# A nanobody against the helical face of a DUF6894 protein

Our target is a DUF6894 domain-containing protein from Lichenibacterium minor, and the sequence we work with may be just one domain of it. The site is a largely hydrophobic helical face, together with the strand and loop residues beside it. Against it we set a nanobody of 117 residues.

Here is the target: MPRYFFDTCDGERQVRDETGIDLAGPQDIPREAAILLQGLGLAEMLKGRSRIFIVRVRRDDGAFVYRGTAKLDIE

And here is the starting nanobody: QVQLQESGGGLVEAGGSLRLSCLGSGLTDGFDTMGWFRQAPGKEREFVASILIRFNRTNYADSVKGRFTISRDNAKNTVYLQMSSLKPEDTAVYYCAGFNGGFGLVWGQGTQVTVSS

Predicted starting complex, target first:
Amino acid sequence: MPRYFFDTCDGERQVRDETGIDLAGPQDIPREAAILLQGLGLAEMLKGRSRIFIVRVRRDDGAFVYRGTAKLDIE
Amino acid sequence: QVQLQESGGGLVEAGGSLRLSCLGSGLTDGFDTMGWFRQAPGKEREFVASILIRFNRTNYADSVKGRFTISRDNAKNTVYLQMSSLKPEDTAVYYCAGFNGGFGLVWGQGTQVTVSS
């Protein structure tokens, strides 16, 4: 199964994914990216801060194949 | 019905260690994210650590980095919080939390950790 790497940024912290996950194909990437972005937002919800999370997905050959953005907006 | 149950809390001297466990039940598909939060008397609940299960990816509050480690049991909906170099300011009720895209956020009932000087 192809392996994909989910790099993220939240404006303060950038994380390069050194582990990756195996997916059946690129059609699974949007769902997995959404799950990742929701998980990143969990820690920030109780802090009351608004934040934008960006995920960029790399294939194992280094090519970027997907970008997602999520906005946590606490008012 | 989905439930989380914490265990492993107690009284420990400063500099000591404790290991908390959080067991999930009632959800055969598991959680997407699990984590630990804590609340000291008179303070707001604060984030401690989380793990994104499918990504095996951890995140820590700055106040616990290098001292606490979150981990999981691959075969079960169980996460652990290994706490080392404990300080009196770590005294709090520790809550396990789990998130699944289908039903949202679930909290445990909490376990007391008391660190004496």

Every structure and every effect on binding that follows is inferred by computation, and none has been measured. Residues are numbered sequentially along each chain, with no antibody numbering scheme.

The helical part of the site runs from target E32 to M45, with L46 just beyond. Alongside lie the target's strand residues F6 and T8 and its loop residues R13, V15 and I21. The nanobody meets this surface with its three CDR loops and some of its framework. A script picks the substitutions, and we compare each variant with the parent, meaning the best design so far.

## The middle of the helix and its flank

We begin in CDR2 of the binder with L52→I. The leucine rests against target L36 and G39. With isoleucine in its place, computed binding goes up, and this variant becomes the parent.

The isoleucine keeps those contacts and also reaches target L40. Elsewhere, binder R54 now packs against target E32, while binder R57 stops packing against target T8. Leucine and isoleucine are the same size, so the likely explanation is shape: branching closer to the backbone seems to fit this hydrophobic stretch more snugly.

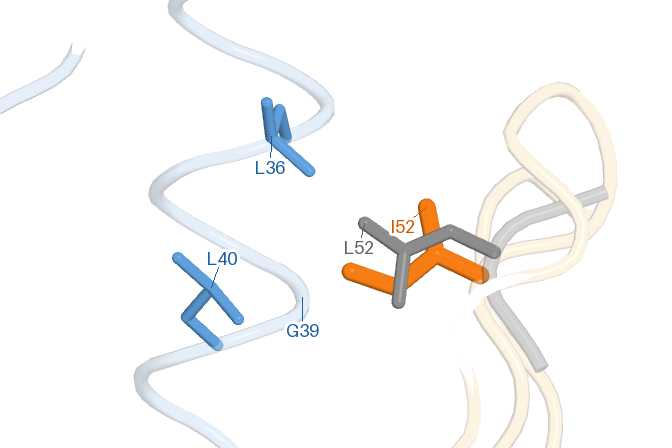
L52→I is shown with target L36, G39 and L40, with the old side chain gray, the new one orange and the target's residues blue, as in all the close-ups. Here and below, any dashes link polar atoms that lie close in one sampled model; the description keeps to bonds found in a majority of the models.

Over in CDR1, we have T33→L. In the parent, this threonine sits against target G39. The variant is inferior by the score, so threonine stays.

The leucine touches both G39 and L42 of the target, and binder K65 comes near target R13, pairing two positive charges. Added contact evidently need not help. A glycine lets a partner come very close to a helix, and leucine may be too bulky for that approach, or may lack a polar group that matters here.

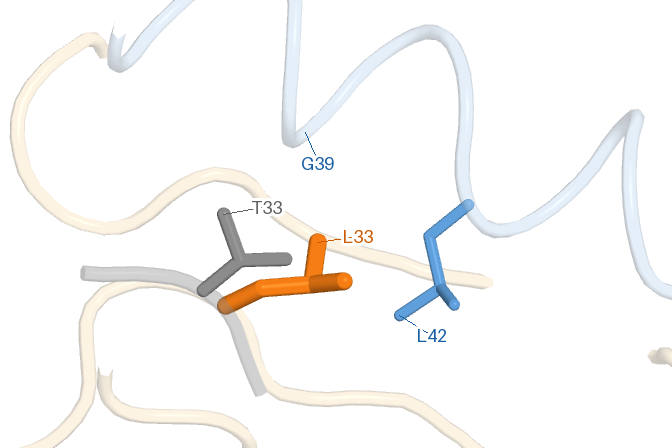
T33→L is shown beside target G39 and L42.

Back in CDR2, consider F55→K. The phenylalanine lies among target F6, I21, E32 and L36, where strand, loop and helix come together. The lysine variant is expected to be a much weaker binder, and we discard it.

No reliable bound arrangement emerges, so we cannot say what the lysine touches. We might imagine it pairing with target E32, but the other neighbors are hydrophobic and probably make a poor home for a charge.

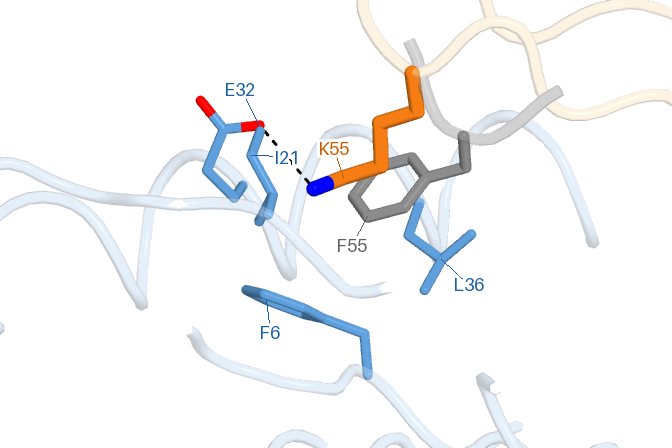
F55→K is shown with target F6, I21, E32 and L36.

F55→L puts an uncharged, hydrophobic side chain in place of that same ring among target F6, I21, E32 and L36. Computed binding drops sharply, and the parent is unchanged.

Here too the position of the nanobody is uncertain. Being hydrophobic is apparently not enough: leucine is smaller than phenylalanine and lacks the flat face that may be needed to span this patch.

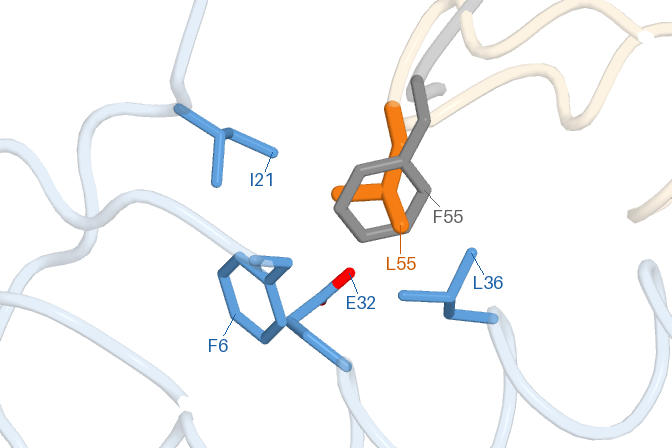
F55→L is shown amid target F6, I21, E32 and L36.

## Along the helix and out toward the strand

Now to CDR3 and L105→V. The binder's leucine only grazes target L42. Computed binding stays about level, and we keep the leucine.

The shorter valine makes no consistent contact with the target. Since losing the contact costs nothing we can discern, it probably contributes little in this parent.

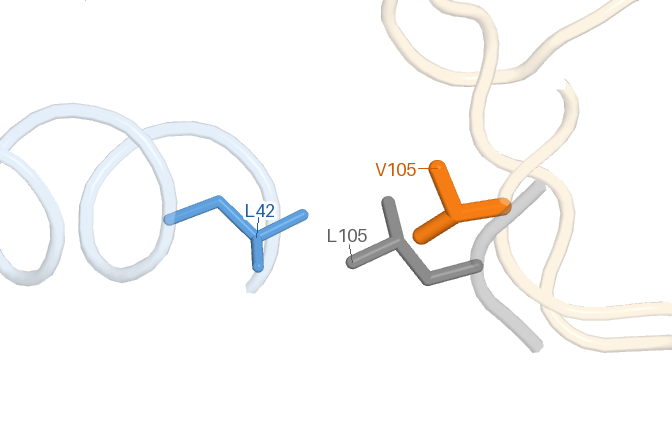
L105→V is shown near target L42.

R54→K changes the CDR2 arginine that packs against target E32 and forms a salt bridge with it. By the score, the variant is neither superior nor inferior, so arginine remains.

Lysine preserves both the packing and the salt bridge, although it also sits near the like charge of target R31. Either long, positive side chain seems able to serve the glutamate.

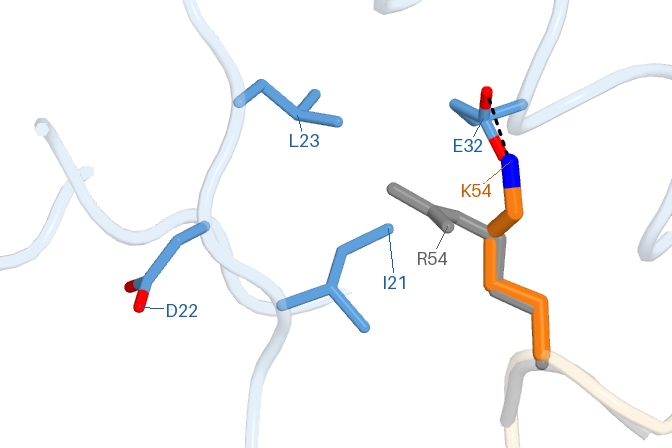
R54→K is shown with target I21, D22, L23 and E32.

With F55→I, we offer a side chain branched near the backbone to target F6, I21, E32 and L36, the neighbors of the binder's phenylalanine. This variant is far inferior by the score and is set aside.

The prediction gives no dependable placement from which to read contacts. As with leucine, a reasonable inference is that a compact aliphatic group cannot cover the surface that the ring covers.

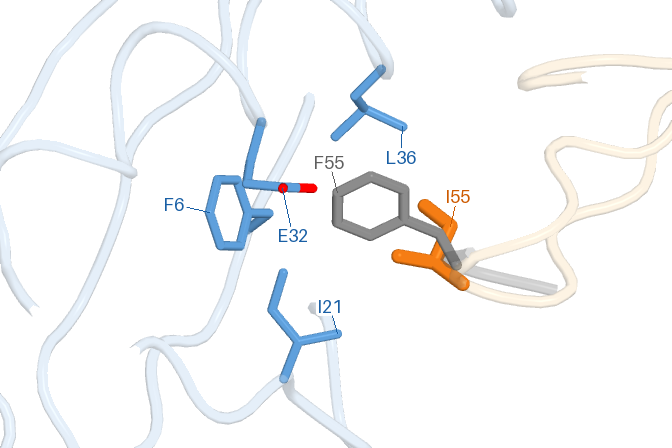
F55→I, laid onto the parent's pose, is shown with target F6, I21, E32 and L36.

What about F55→Y? It retains the ring that lies against target F6, I21, E32 and L36 and adds a hydroxyl at its tip. We get a variant that is expected to be a far weaker binder, and phenylalanine stays.

The complex cannot be modelled with confidence, so any reason is tentative. The hydroxyl may find no room, or may be buried without a hydrogen-bond partner. Taken together, the substitutions here suggest a patch that is particular about size, shape and polarity.

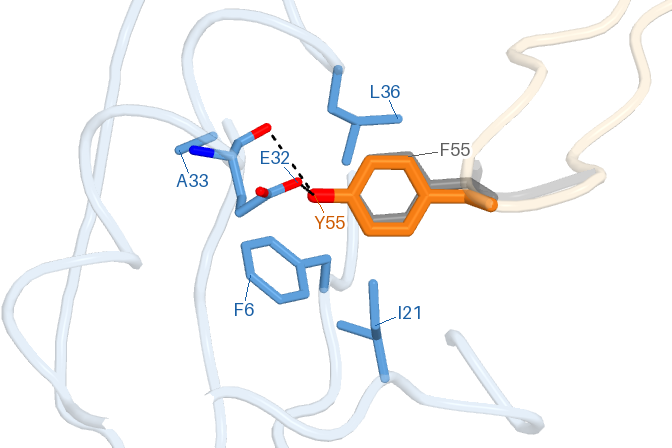
F55→Y is shown with target F6, I21, E32, A33 and L36.

Further along CDR2 comes N59→L. This asparagine donates or accepts a hydrogen bond with target R13 in the starting design, but in the present parent it merely brushes target A43. The variant is superior by the score, and L59 joins I52 in the new parent.

The leucine packs against target L40, which binder I52 also touches. Framework residue D62 of the binder gains a salt bridge with target R13, though binder K65 also moves near that arginine. Plausibly, an underused polar group has given way to one that extends the hydrophobic contact. We cannot separate that effect from the new salt bridge.

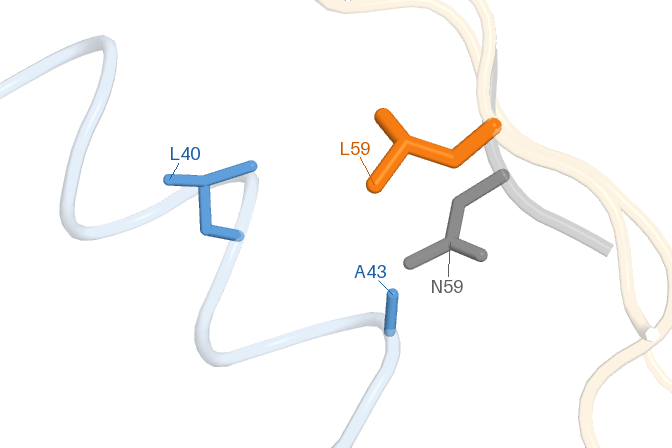
N59→L is shown beside target L40 and A43.

## The CDR1 contacts and the glutamate on the helix

T33→Y brings a large aromatic residue into CDR1, where the threonine in this parent touches target G39 and L42. Computed binding goes down a long way, and the substitution is dropped.

Locally, the tyrosine looks impressive. It packs against target I35, Q38 and G39, and hydrogen-bonds to Q38 and to the backbone of I35 and G39. But look at the rest of the interface: binder D32 loses target I35, binder F37 loses target L42, and binder R45 loses target L46. The ring probably wins its own contacts by displacing its neighbors, which is why we judge a substitution across the whole interface.

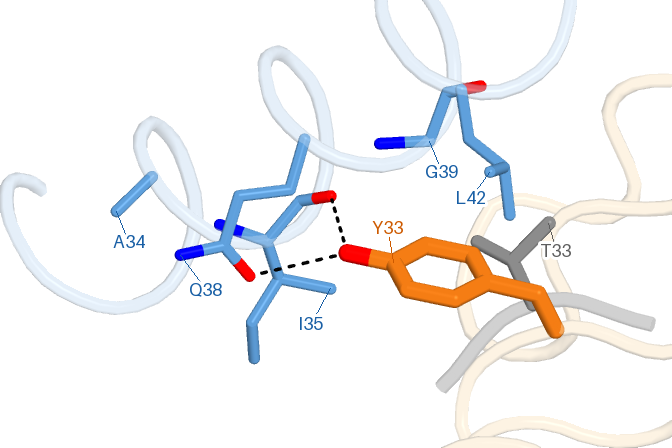
T33→Y is shown with target A34, I35, Q38, G39 and L42.

Next door, D32→L replaces a binder aspartate that leans on target I35. The variant is expected to be a weaker binder, so we stay with the parent.

Leucine leans on the same isoleucine and finds no new partner. The contacts do not explain the decline. Perhaps a polar residue is better suited to contact with water here, or to the shape of the CDR1 loop.

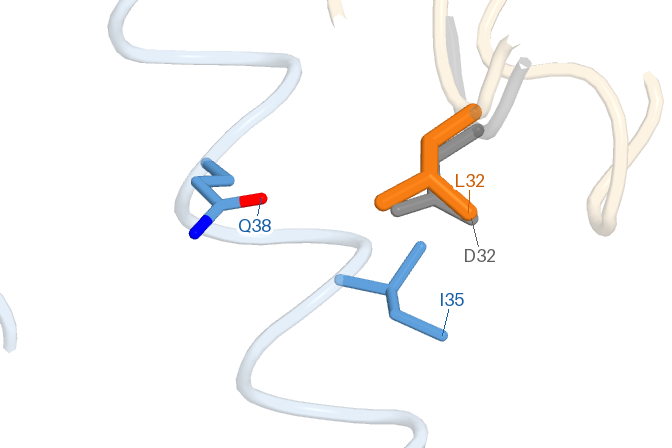
D32→L is shown near target I35 and Q38.

In CDR2, R54→Y exchanges the arginine, with its packing and salt bridge to target E32, for a neutral aromatic residue. The score ranks this variant as greatly inferior, and it goes no further.

No trustworthy binding geometry comes out of the prediction. Loss of the charge pair is a likely cause, although a rigid ring could also be awkward to accommodate.

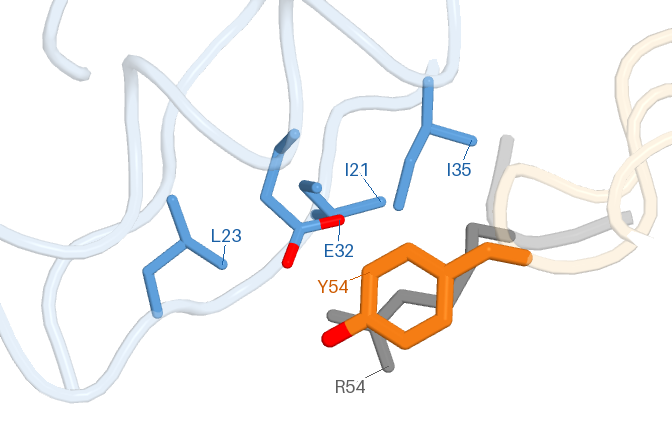
R54→Y is shown with target I21, L23, E32 and I35.

R54→L places a smaller, aliphatic residue where the arginine pairs with target E32. Computed binding falls steeply, and we retain arginine.

This time we can read the contacts. Leucine packs against target I21 and E32 but cannot form a salt bridge. Further away, binder T33 loses target L42, binder W107 loses target M45, and the bridge from binder D62 to target R13 disappears. Since lysine is tolerated and both neutral residues fare badly, the positive charge probably helps hold the whole nanobody in register.

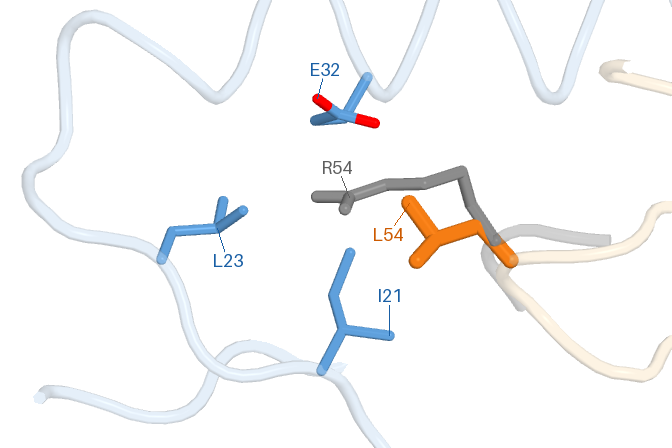
R54→L is shown with target I21, L23 and E32.

## CDR3 and CDR1 along the edge of the helix

We turn to F99→L in CDR3, where the binder's phenylalanine lies against target Q38. This variant is expected to be a stronger binder. It becomes the parent, carrying I52, L59 and L99.

Leucine lies against the same glutamine, so the contacts alone do not account for the gain. A smaller, more flexible side chain may settle more easily against the helix. Notice that the same exchange has the opposite predicted effect at binder position 55: the value of a ring depends on its surroundings.

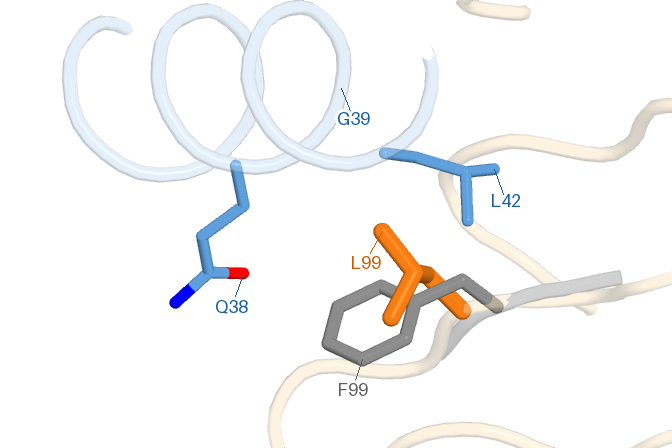
F99→L is shown with target Q38, G39 and L42.

T33→V swaps a hydroxyl for a methyl group on the CDR1 threonine that touches target G39 and L42, with little change in size. Computed binding goes down, and threonine keeps its place.

Valine touches the same target residues, so the contacts offer no explanation, and bulk alone cannot be the story at this position. The threonine hydroxyl may interact with water or support the binder's own loop, though we see no hydrogen bond from it to the target.

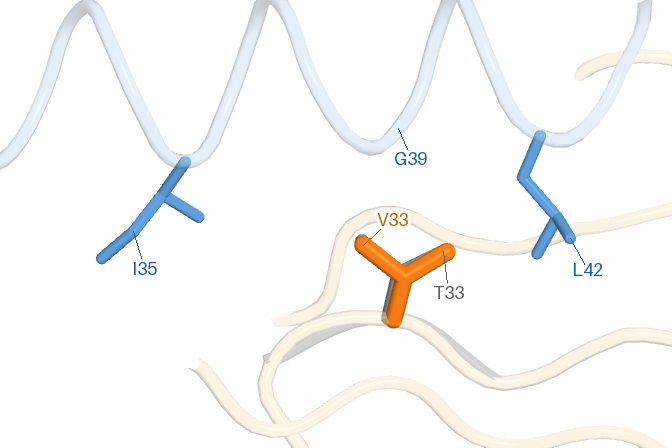
T33→V is shown with target I35, G39 and L42.

G101→A adds a methyl group in CDR3, at a glycine that makes only a glancing contact with target Q38. The variant is expected to bind about as well as the parent, and we leave the glycine in place.

Alanine meets the glutamine just as lightly. This position seems peripheral enough for a methyl group to make little difference.

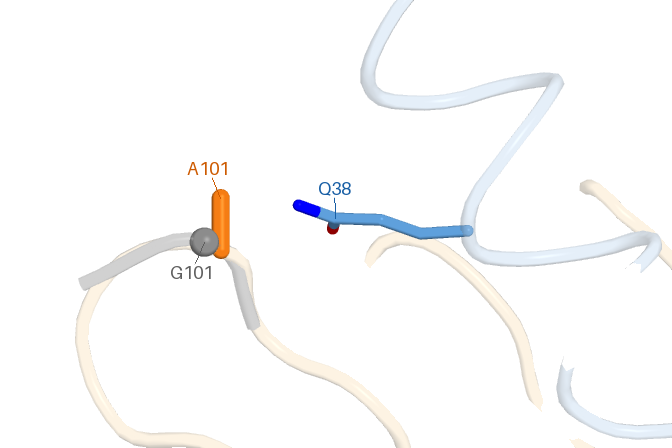
G101→A is shown next to target Q38.

D32→N takes the charge off the CDR1 aspartate that rests on target I35, while keeping its shape and polar character. The score is essentially unmoved, and the parent keeps its aspartate.

Asparagine rests on the same target residue. Set beside the leucine result, this suggests that a small polar side chain suits the position, and that the negative charge itself is dispensable.

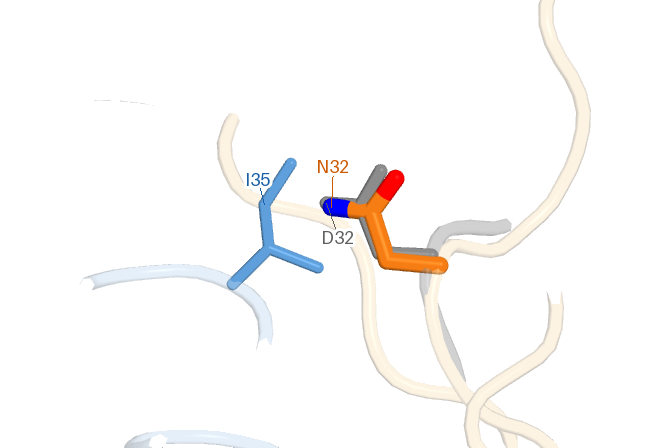
D32→N is shown beside target I35.

## The whole interface

The best design overall is L52→I/N59→L/F99→L. It is expected to be a much stronger binder than the starting nanobody, and its interface is predicted with confidence.

Its sequence is: QVQLQESGGGLVEAGGSLRLSCLGSGLTDGFDTMGWFRQAPGKEREFVASIIIRFNRTLYADSVKGRFTISRDNAKNTVYLQMSSLKPEDTAVYYCAGLNGGFGLVWGQGTQVTVSS

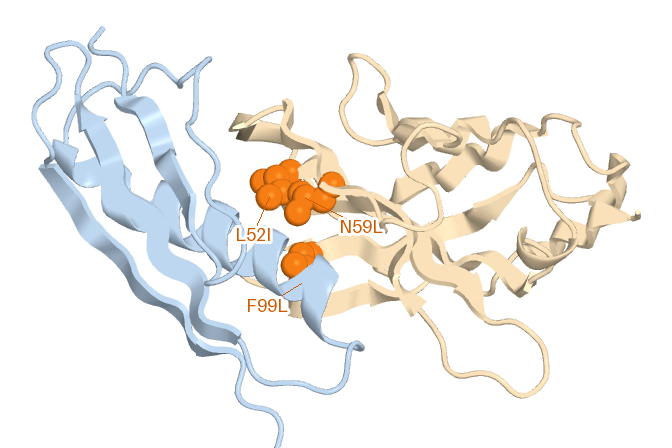
The final complex is shown with the target in pale blue, the binder in pale orange and the side chains that differ from the start as orange spheres.

So what does this target want from a binder? Above all, the predictions favor phenylalanine at binder position 55, against target F6, I21, E32 and L36, and a positive residue, arginine or lysine, at binder position 54 to pair with E32. They favor aliphatic side chains along the helix: binder I52 over target L36, G39 and L40, binder L59 against L40, and binder L99 against Q38. In CDR1 they favor small polar residues, with threonine at 33 and aspartate or asparagine at 32.

Around this core, binder F37, R45, F47 and W107 cover the target from L42 to L46, binder R57 hydrogen-bonds to target T8, and binder D62 pairs with target R13. These framework and CDR2 residues remain untested. Binder positions 101 and 105 appear indifferent to the small changes tried.

The predictions argue against replacing the binder's F55, even with tyrosine, against removing the charge at 54, and against making 32 or 33 more hydrophobic. They also argue against a bulky residue opposite target G39 that gains contacts for itself while costing its neighbors theirs.